# Editing a minibinder against a DUF2147 domain-containing protein

The target is a DUF2147 domain-containing protein from Bacteroidota.

Target sequence: MKHLFFAVTILLVSANTFAQKFAPEQIIGVWKSEDYKIEFFKDGDSYAAKLLWSKDMFEADGKTSKKDDNNPDESLRDRPRQGITHITGLVYDDGEYLNGKLYSVQDGNTYGFKAELNEVDKLETRGYKGVPMLGKTVHWTRVP

Starting minibinder: SIDFSPLSLEELPILYPILSPIKRALMAMKHAVRAQGDSGKNKRIVKALSDMIDIVNFYKNEVARLQKEKQ

This is the structural model for those sequences.
Amino acid sequence: MKHLFFAVTILLVSANTFAQKFAPEQIIGVWKSEDYKIEFFKDGDSYAAKLLWSKDMFEADGKTSKKDDNNPDESLRDRPRQGITHITGLVYDDGEYLNGKLYSVQDGNTYGFKAELNEVDKLETRGYKGVPMLGKTVHWTRVP
Amino acid sequence: SIDFSPLSLEELPILYPILSPIKRALMAMKHAVRAQGDSGKNKRIVKALSDMIDIVNFYKNEVARLQKEKQ
């Protein structure tokens, strides 16, 4: 009884003391990682992102975007990779952006996706198949 | 592979009121450990807390599912 009461008290005090650090809209804007640059925006009641740049995005001329040629939808294969909305459906919940989908132009697959702001200018995202615990983490810096 | 049991209607009243407070406490612990620095030990603790948060999120989604089915 004492240990349960103590544990419950600590949880309740912690919940009251450590409120949300960042406004949900602070994910909005342009972010870069080593291999990608993306732009988050509000899409109705959710958040989405477009692919602005990736490491191997362009043809040999350095100007022409490669096509979305791995897309399972044949009608979309001729679209350029640059500018597609490849992250959708992120819903803010208690400091996280959850239950999103990430479409990968590299392999044509769709992954689960979640995100979290570590600082106003530092973002952490995770793409996963199945459970988030088995996913891959990417770290992003805000582009001013 | 990791597998979590679906939530039953019997468990809903027990879990419904505590999942968000538990998540907020875990998030607060995670933020506190990150604020100490990026040591290897701290990274492992953050990973463990993140895994616990993922479990809580699974059951928060289950609560939402069962509440919709009740309507």

All structures and binding changes described here come from computational prediction, not from measurement.

1. F4M+K47R+I53W+D54I is predicted to bind far worse than the starting sequence, our initial working design. Binder D54, in helix 2, forms a salt bridge with target K114 and packs against target P132 and M133. Isoleucine cannot supply that charge, while tryptophan adds bulk at binder position 53, near target E96. The mutant has no reliable pose, so the loss cannot be traced to one edit.

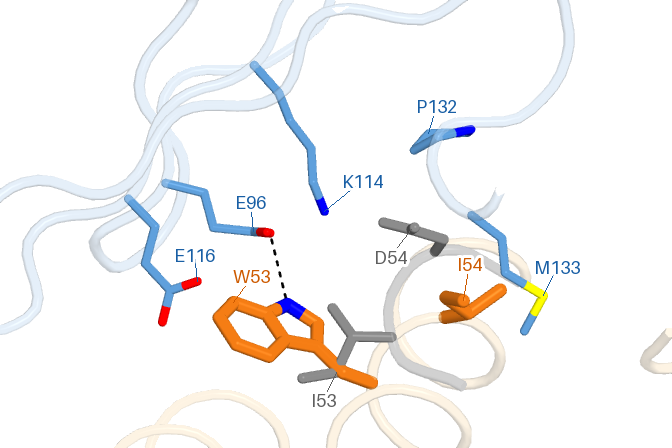
D54I and I53W near target E96, K114, P132 and M133, with old side chains gray, new ones orange and target residues blue. Only one of the repeated predictions is pictured each time, with dashes for its possible hydrogen bonds; some don't hold up in repeat predictions, and the text doesn't count them.

2. With I22V+K23G+R24T+M27A, predicted binding is greatly reduced. In helix 1 of the working design, K23 pairs with target D93 and E96, R24 pairs with target D94, and M27 rests against target G95 and E96. Removing two positive charges and most of the methionine plausibly leaves little to hold this acidic patch, and no dependable pose emerges.

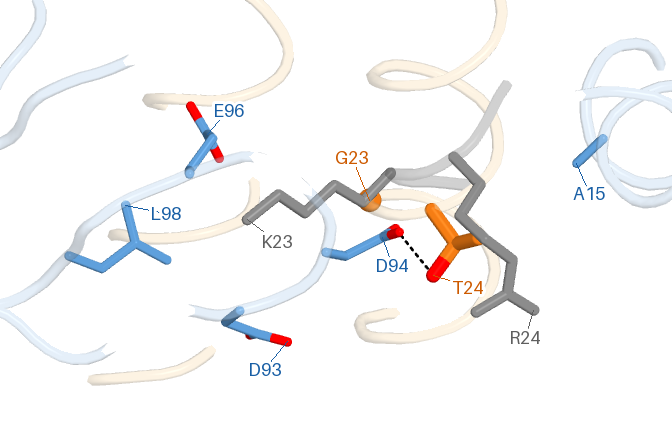
K23G and R24T beside target D93, D94 and E96.

3. F4Y+S20Y+R34A+N61Q is computed to be highly unfavorable. Binder R34 normally forms salt bridges with target E116 and E124 and a hydrogen bond with target N118, all beyond the capacity of an alanine. That is a likely cost, but the mutant's placement is uncertain and the other three edits may contribute.

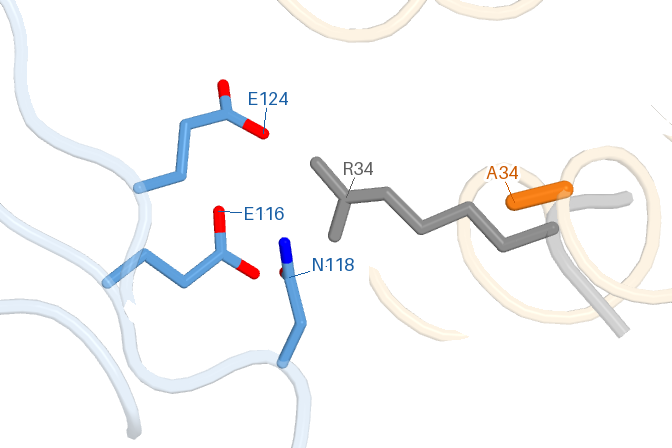
R34A opposite target E116, N118 and E124.

4. Predicted affinity decreases with F4L+R34H. Binder L4 loses the phenylalanine's packing against target M133, and H34, shorter than arginine and mostly uncharged, keeps none of its polar contacts. The binder shifts, bringing its M27 and H31 into contact with target E116, which apparently does not compensate.

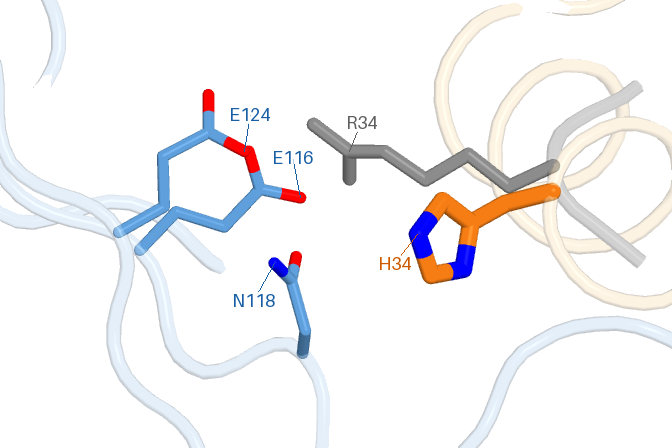
R34H with target E116, N118 and E124.

5. I2A+R24K+K30N+N57L is predicted to be strongly deleterious. Although R24K preserves charge, the other edits remove the side chains behind three interactions: binder I2 packing on target V131, M133 and L134, the K30 salt bridge to target E116, and the N57 hydrogen bond to target E96. With no settled pose, their separate costs are unknown.

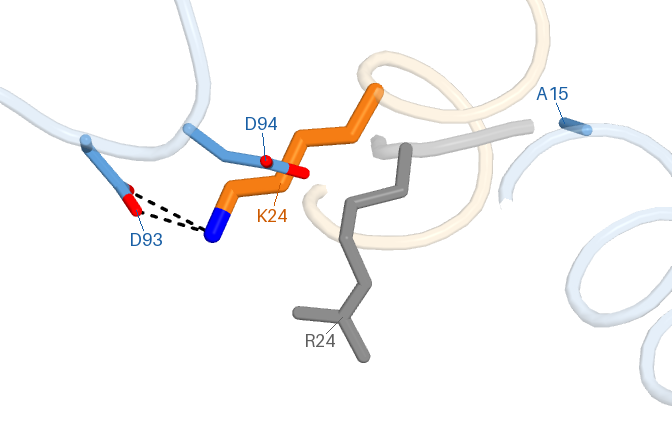
R24K near target A15, D93 and D94.

6. For F4A+R24Y+K30Y+D54N, predicted affinity decreases sharply. Binder R24, K30 and D54 pair with target D94, E116 and K114, respectively, and each replacement is neutral. The model cannot place this mutant with confidence, consistent with a need for complementary charges.

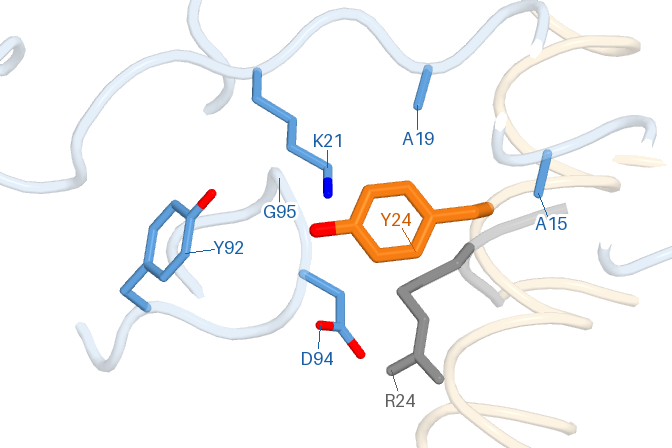
R24Y among target A15, A19, D94 and G95.

7. M27G+N57H is predicted to bind much worse. Glycine removes the binder side chain lying against target G95 and E96 and may loosen helix 1. Histidine puts a ring where binder N57 hydrogen-bonds to target E96 and packs on target L98. Either could explain the lack of a convincing pose.

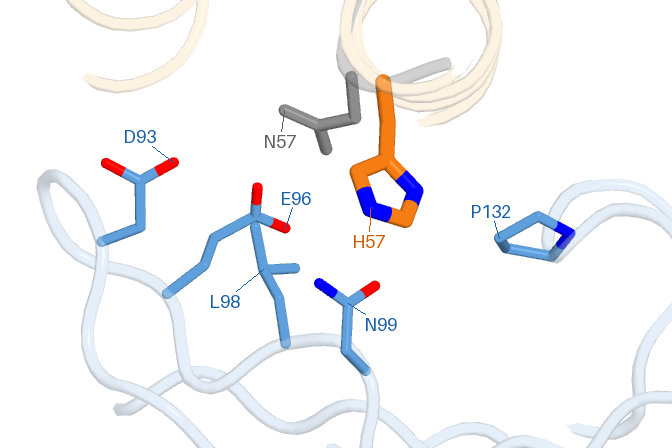
N57H near target E96, L98 and N99.

8. With P17A+M27R, predicted binding is improved. Binder R27 retains methionine's packing on target G95 and E96, and adds hydrogen bonds to the backbone of target D94 and G95 and a salt bridge to target E116. A long side chain with a positive tip seems well matched to this site. Position 17 of the binder makes no stable contact before or after, but removing its proline may help the helix, so the credit cannot be divided. Elsewhere, binder Y16 gains a hydrogen bond to target D93 and R24 packs on target A19, while F4 and A28 lose their packing on target M133 and F18. Both edits enter the working design.

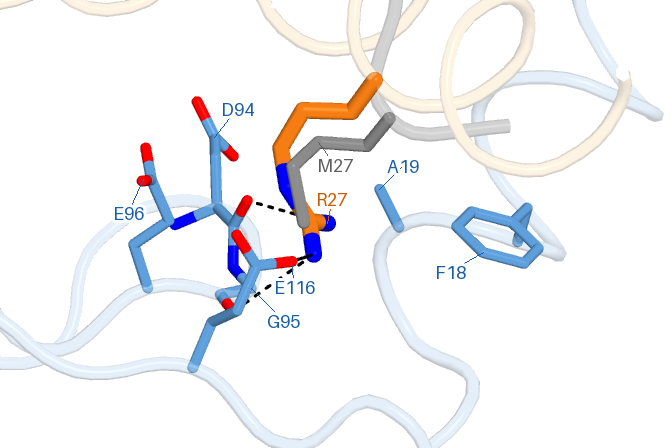
M27R with target D94, G95, E96 and E116.

9. S20R+K23W+H31M+K60Y is computed to be very unfavorable relative to the new working design. Binder K23 and K60 approach target D93 from different helices, with K23 also reaching target E96 and K60 reaching target D94. Aromatic rings cannot replace these salt bridges, a possible reason why no reliable pose is found.

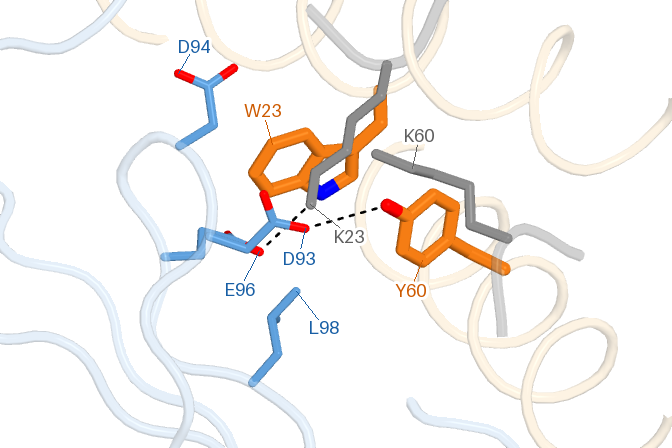
K23W and K60Y near target D93, D94 and E96.

10. Predicted binding is severely reduced by A25S+R34Y+D51L+K60A. The edits remove the charges that link binder R34 to target E124 and binder K60 to target D93 and D94. Leucine might suit binder position 51, which packs on target M133, but the pose is too uncertain to show any benefit.

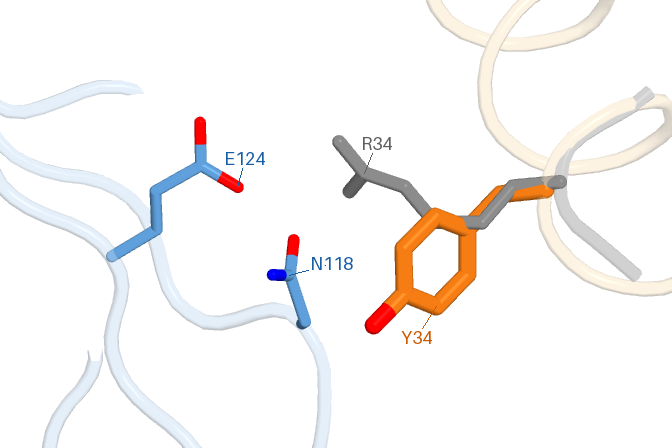
R34Y near target N118 and E124, with the mutant laid onto the working design's pose.

11. H31A+K47A is predicted to be deleterious. Binder H31 packs on target F18 and binder K47 only grazes target M133; neither alanine holds a contact. Meanwhile, binder S20 gains a hydrogen bond to target D94, and binder D54 no longer sits close to the like charge of target E96. These mixed changes do not clearly explain the decline.

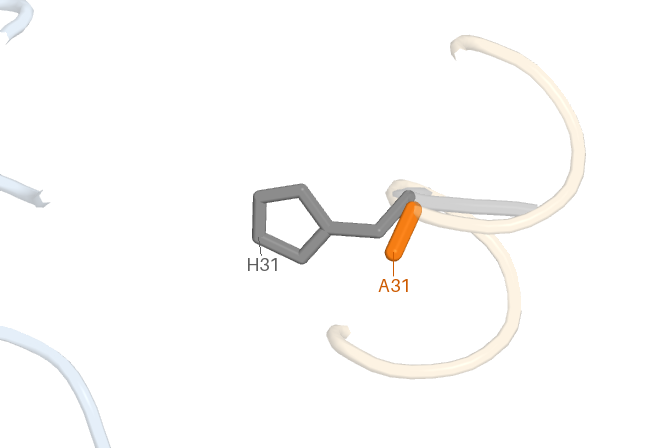
H31A with the earlier binder laid onto the new pose, where no target residue is close enough to draw.

12. K23W+D54Y is predicted to bind far worse. Bulky, neutral rings replace binder K23, which pairs with target D93 and E96, and binder D54, which pairs with target K114. Lost charge or crowding could each account for the failure to find a clear pose.

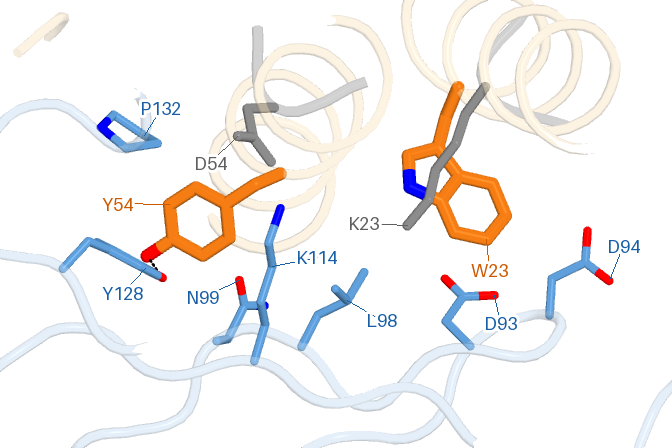
D54Y and K23W near target D93, D94, K114 and P132.

13. Predicted affinity decreases steeply for N57D+K60H. Aspartate puts a negative charge where binder N57 hydrogen-bonds to target E96, and histidine is a poor substitute for the lysine that pairs with target D93 and D94. Helix 2 probably becomes less compatible with the acidic patch, though no trustworthy pose confirms this.

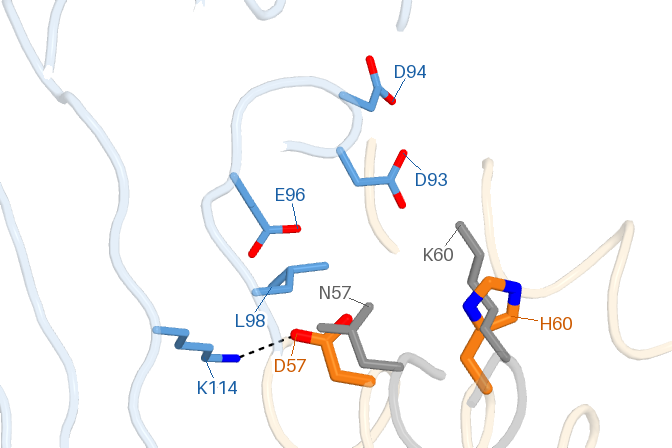
N57D and K60H facing target D93, D94 and E96.

14. H31F+R34Y+D54N+N61Q is computed to be strongly unfavorable. Binder F31 still packs on target F18, and Q61 keeps the hydrogen bond to target N99. However, binder Y34 merely brushes target N118 and loses the salt bridge to target E124. Binder N54 exchanges a salt bridge with target K114 for a hydrogen bond and gives up packing on target P132 and M133. The contacts thus point toward positions 34 and 54.

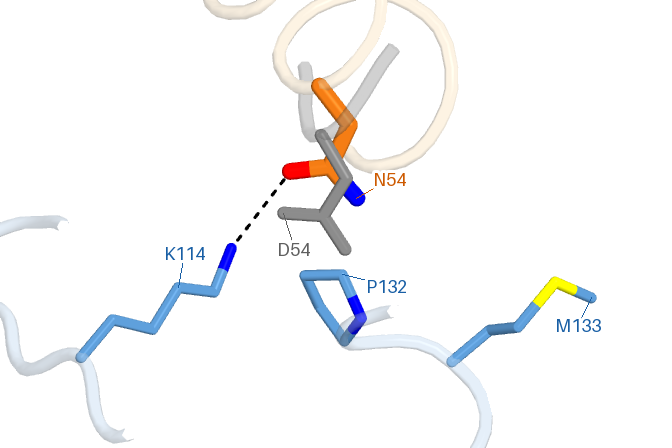
D54N beside target K114, P132 and M133.

15. With R27N+N57D, predicted binding is greatly reduced. Binder N27 makes only glancing contacts, losing arginine's backbone hydrogen bonds and its salt bridge to target E116. Binder D57 still packs on target L98 and gains a salt bridge to target K114, but lies near the negative charges of target D93 and E96. Binder D54 also gains a salt bridge, to target R126. The new pairs apparently cannot offset the repulsion and the lost arginine.

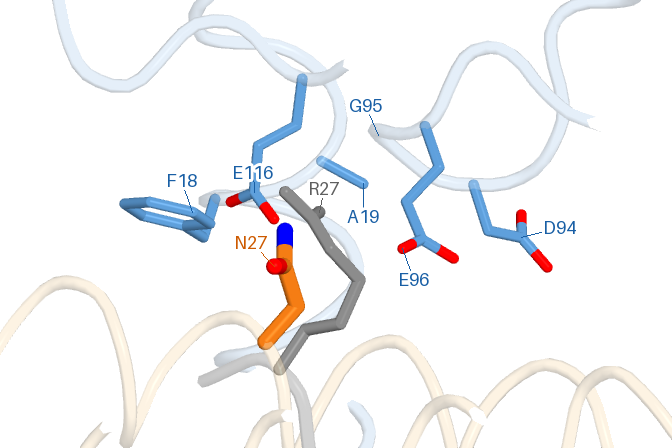
R27N with target D94, G95, E96 and E116.

16. L15A+Y16W+P21A+H31M is predicted to bind better. Binder A21 now packs on target L12, where proline made no lasting contact, and alanine generally favors a helix. Yet binder W16 loses the hydrogen bond to target D93, M31 loses the packing on target F18, and position 15 stays out of contact. The new packing or a steadier helix 1 may be responsible, but no edit is isolated. All four join the working design.

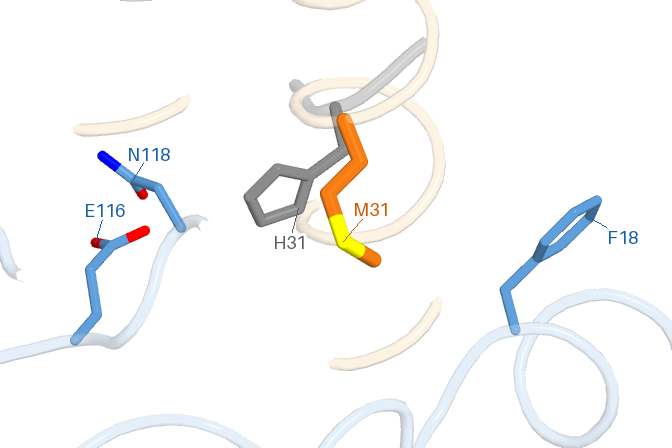
H31M near target F18, E116 and N118.

17. Predicted affinity decreases with R24H+R27H. The binder shifts, so that H24 packs on target L12 and N16 and hydrogen-bonds to target N16 and D94, H27 hydrogen-bonds to target E116, and I55 meets target M133. Both arginine salt bridges disappear, as do the binder K60 salt bridge to target D94 and the K23 packing on target D94 and E96. Histidine seems to lack the reach and charge these sites favor.

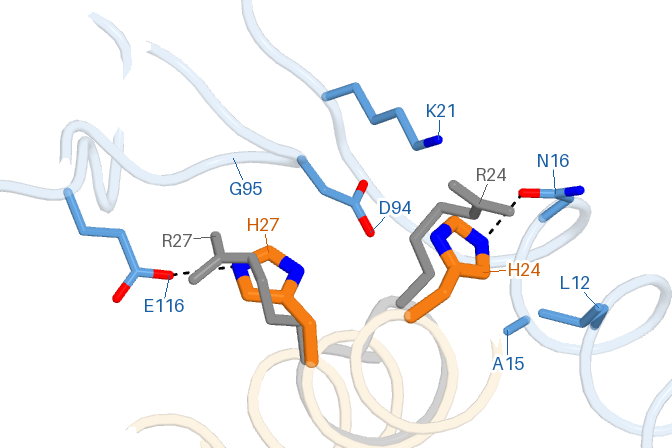
R24H and R27H with target L12, N16, D94 and E116.

The best design overall is mutant 16, which carries L15A+Y16W+P17A+P21A+M27R+H31M. It has a confidently modelled interface and is predicted to bind far better than the starting design.

Final sequence: SIDFSPLSLEELPIAWAILSAIKRALRAMKMAVRAQGDSGKNKRIVKALSDMIDIVNFYKNEVARLQKEKQ

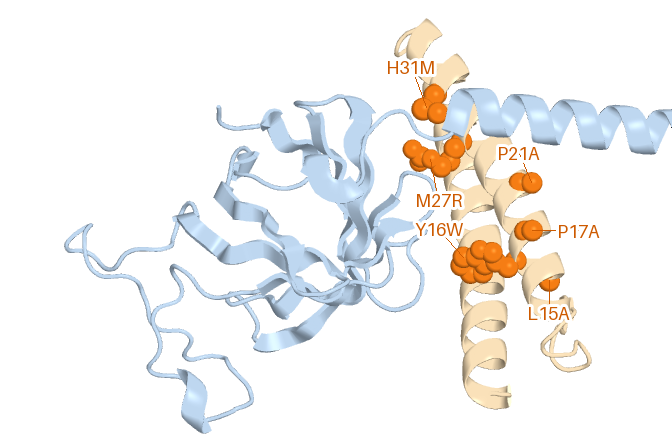
The final complex, with the target pale blue, the binder pale orange and side chains that differ from the start as orange spheres.

The predictions favor a binder that presents long, positive side chains to the target's acidic surface. Binder K23, R24 and K60 engage target D93, D94 and E96, while K30 and R34 engage target E116 and E124. Binder R27 spans the two groups, bonding to the target's D94–G95 backbone and pairing with its E116. On helix 2, the favored arrangement has an acidic D54 opposite target K114 and neutral amides at 57 and 61 for target E96 and N99. Binder D51 and D54 pack against target M133, and small alanines at 21 and 28 fit against target L12 and F18.

Because every mutant combines edits, these preferences are inferred from patterns. The predictions argue against replacing the charged residues with short, neutral or aromatic ones, shortening position 27, or placing an acid at position 57, beside target D93 and E96.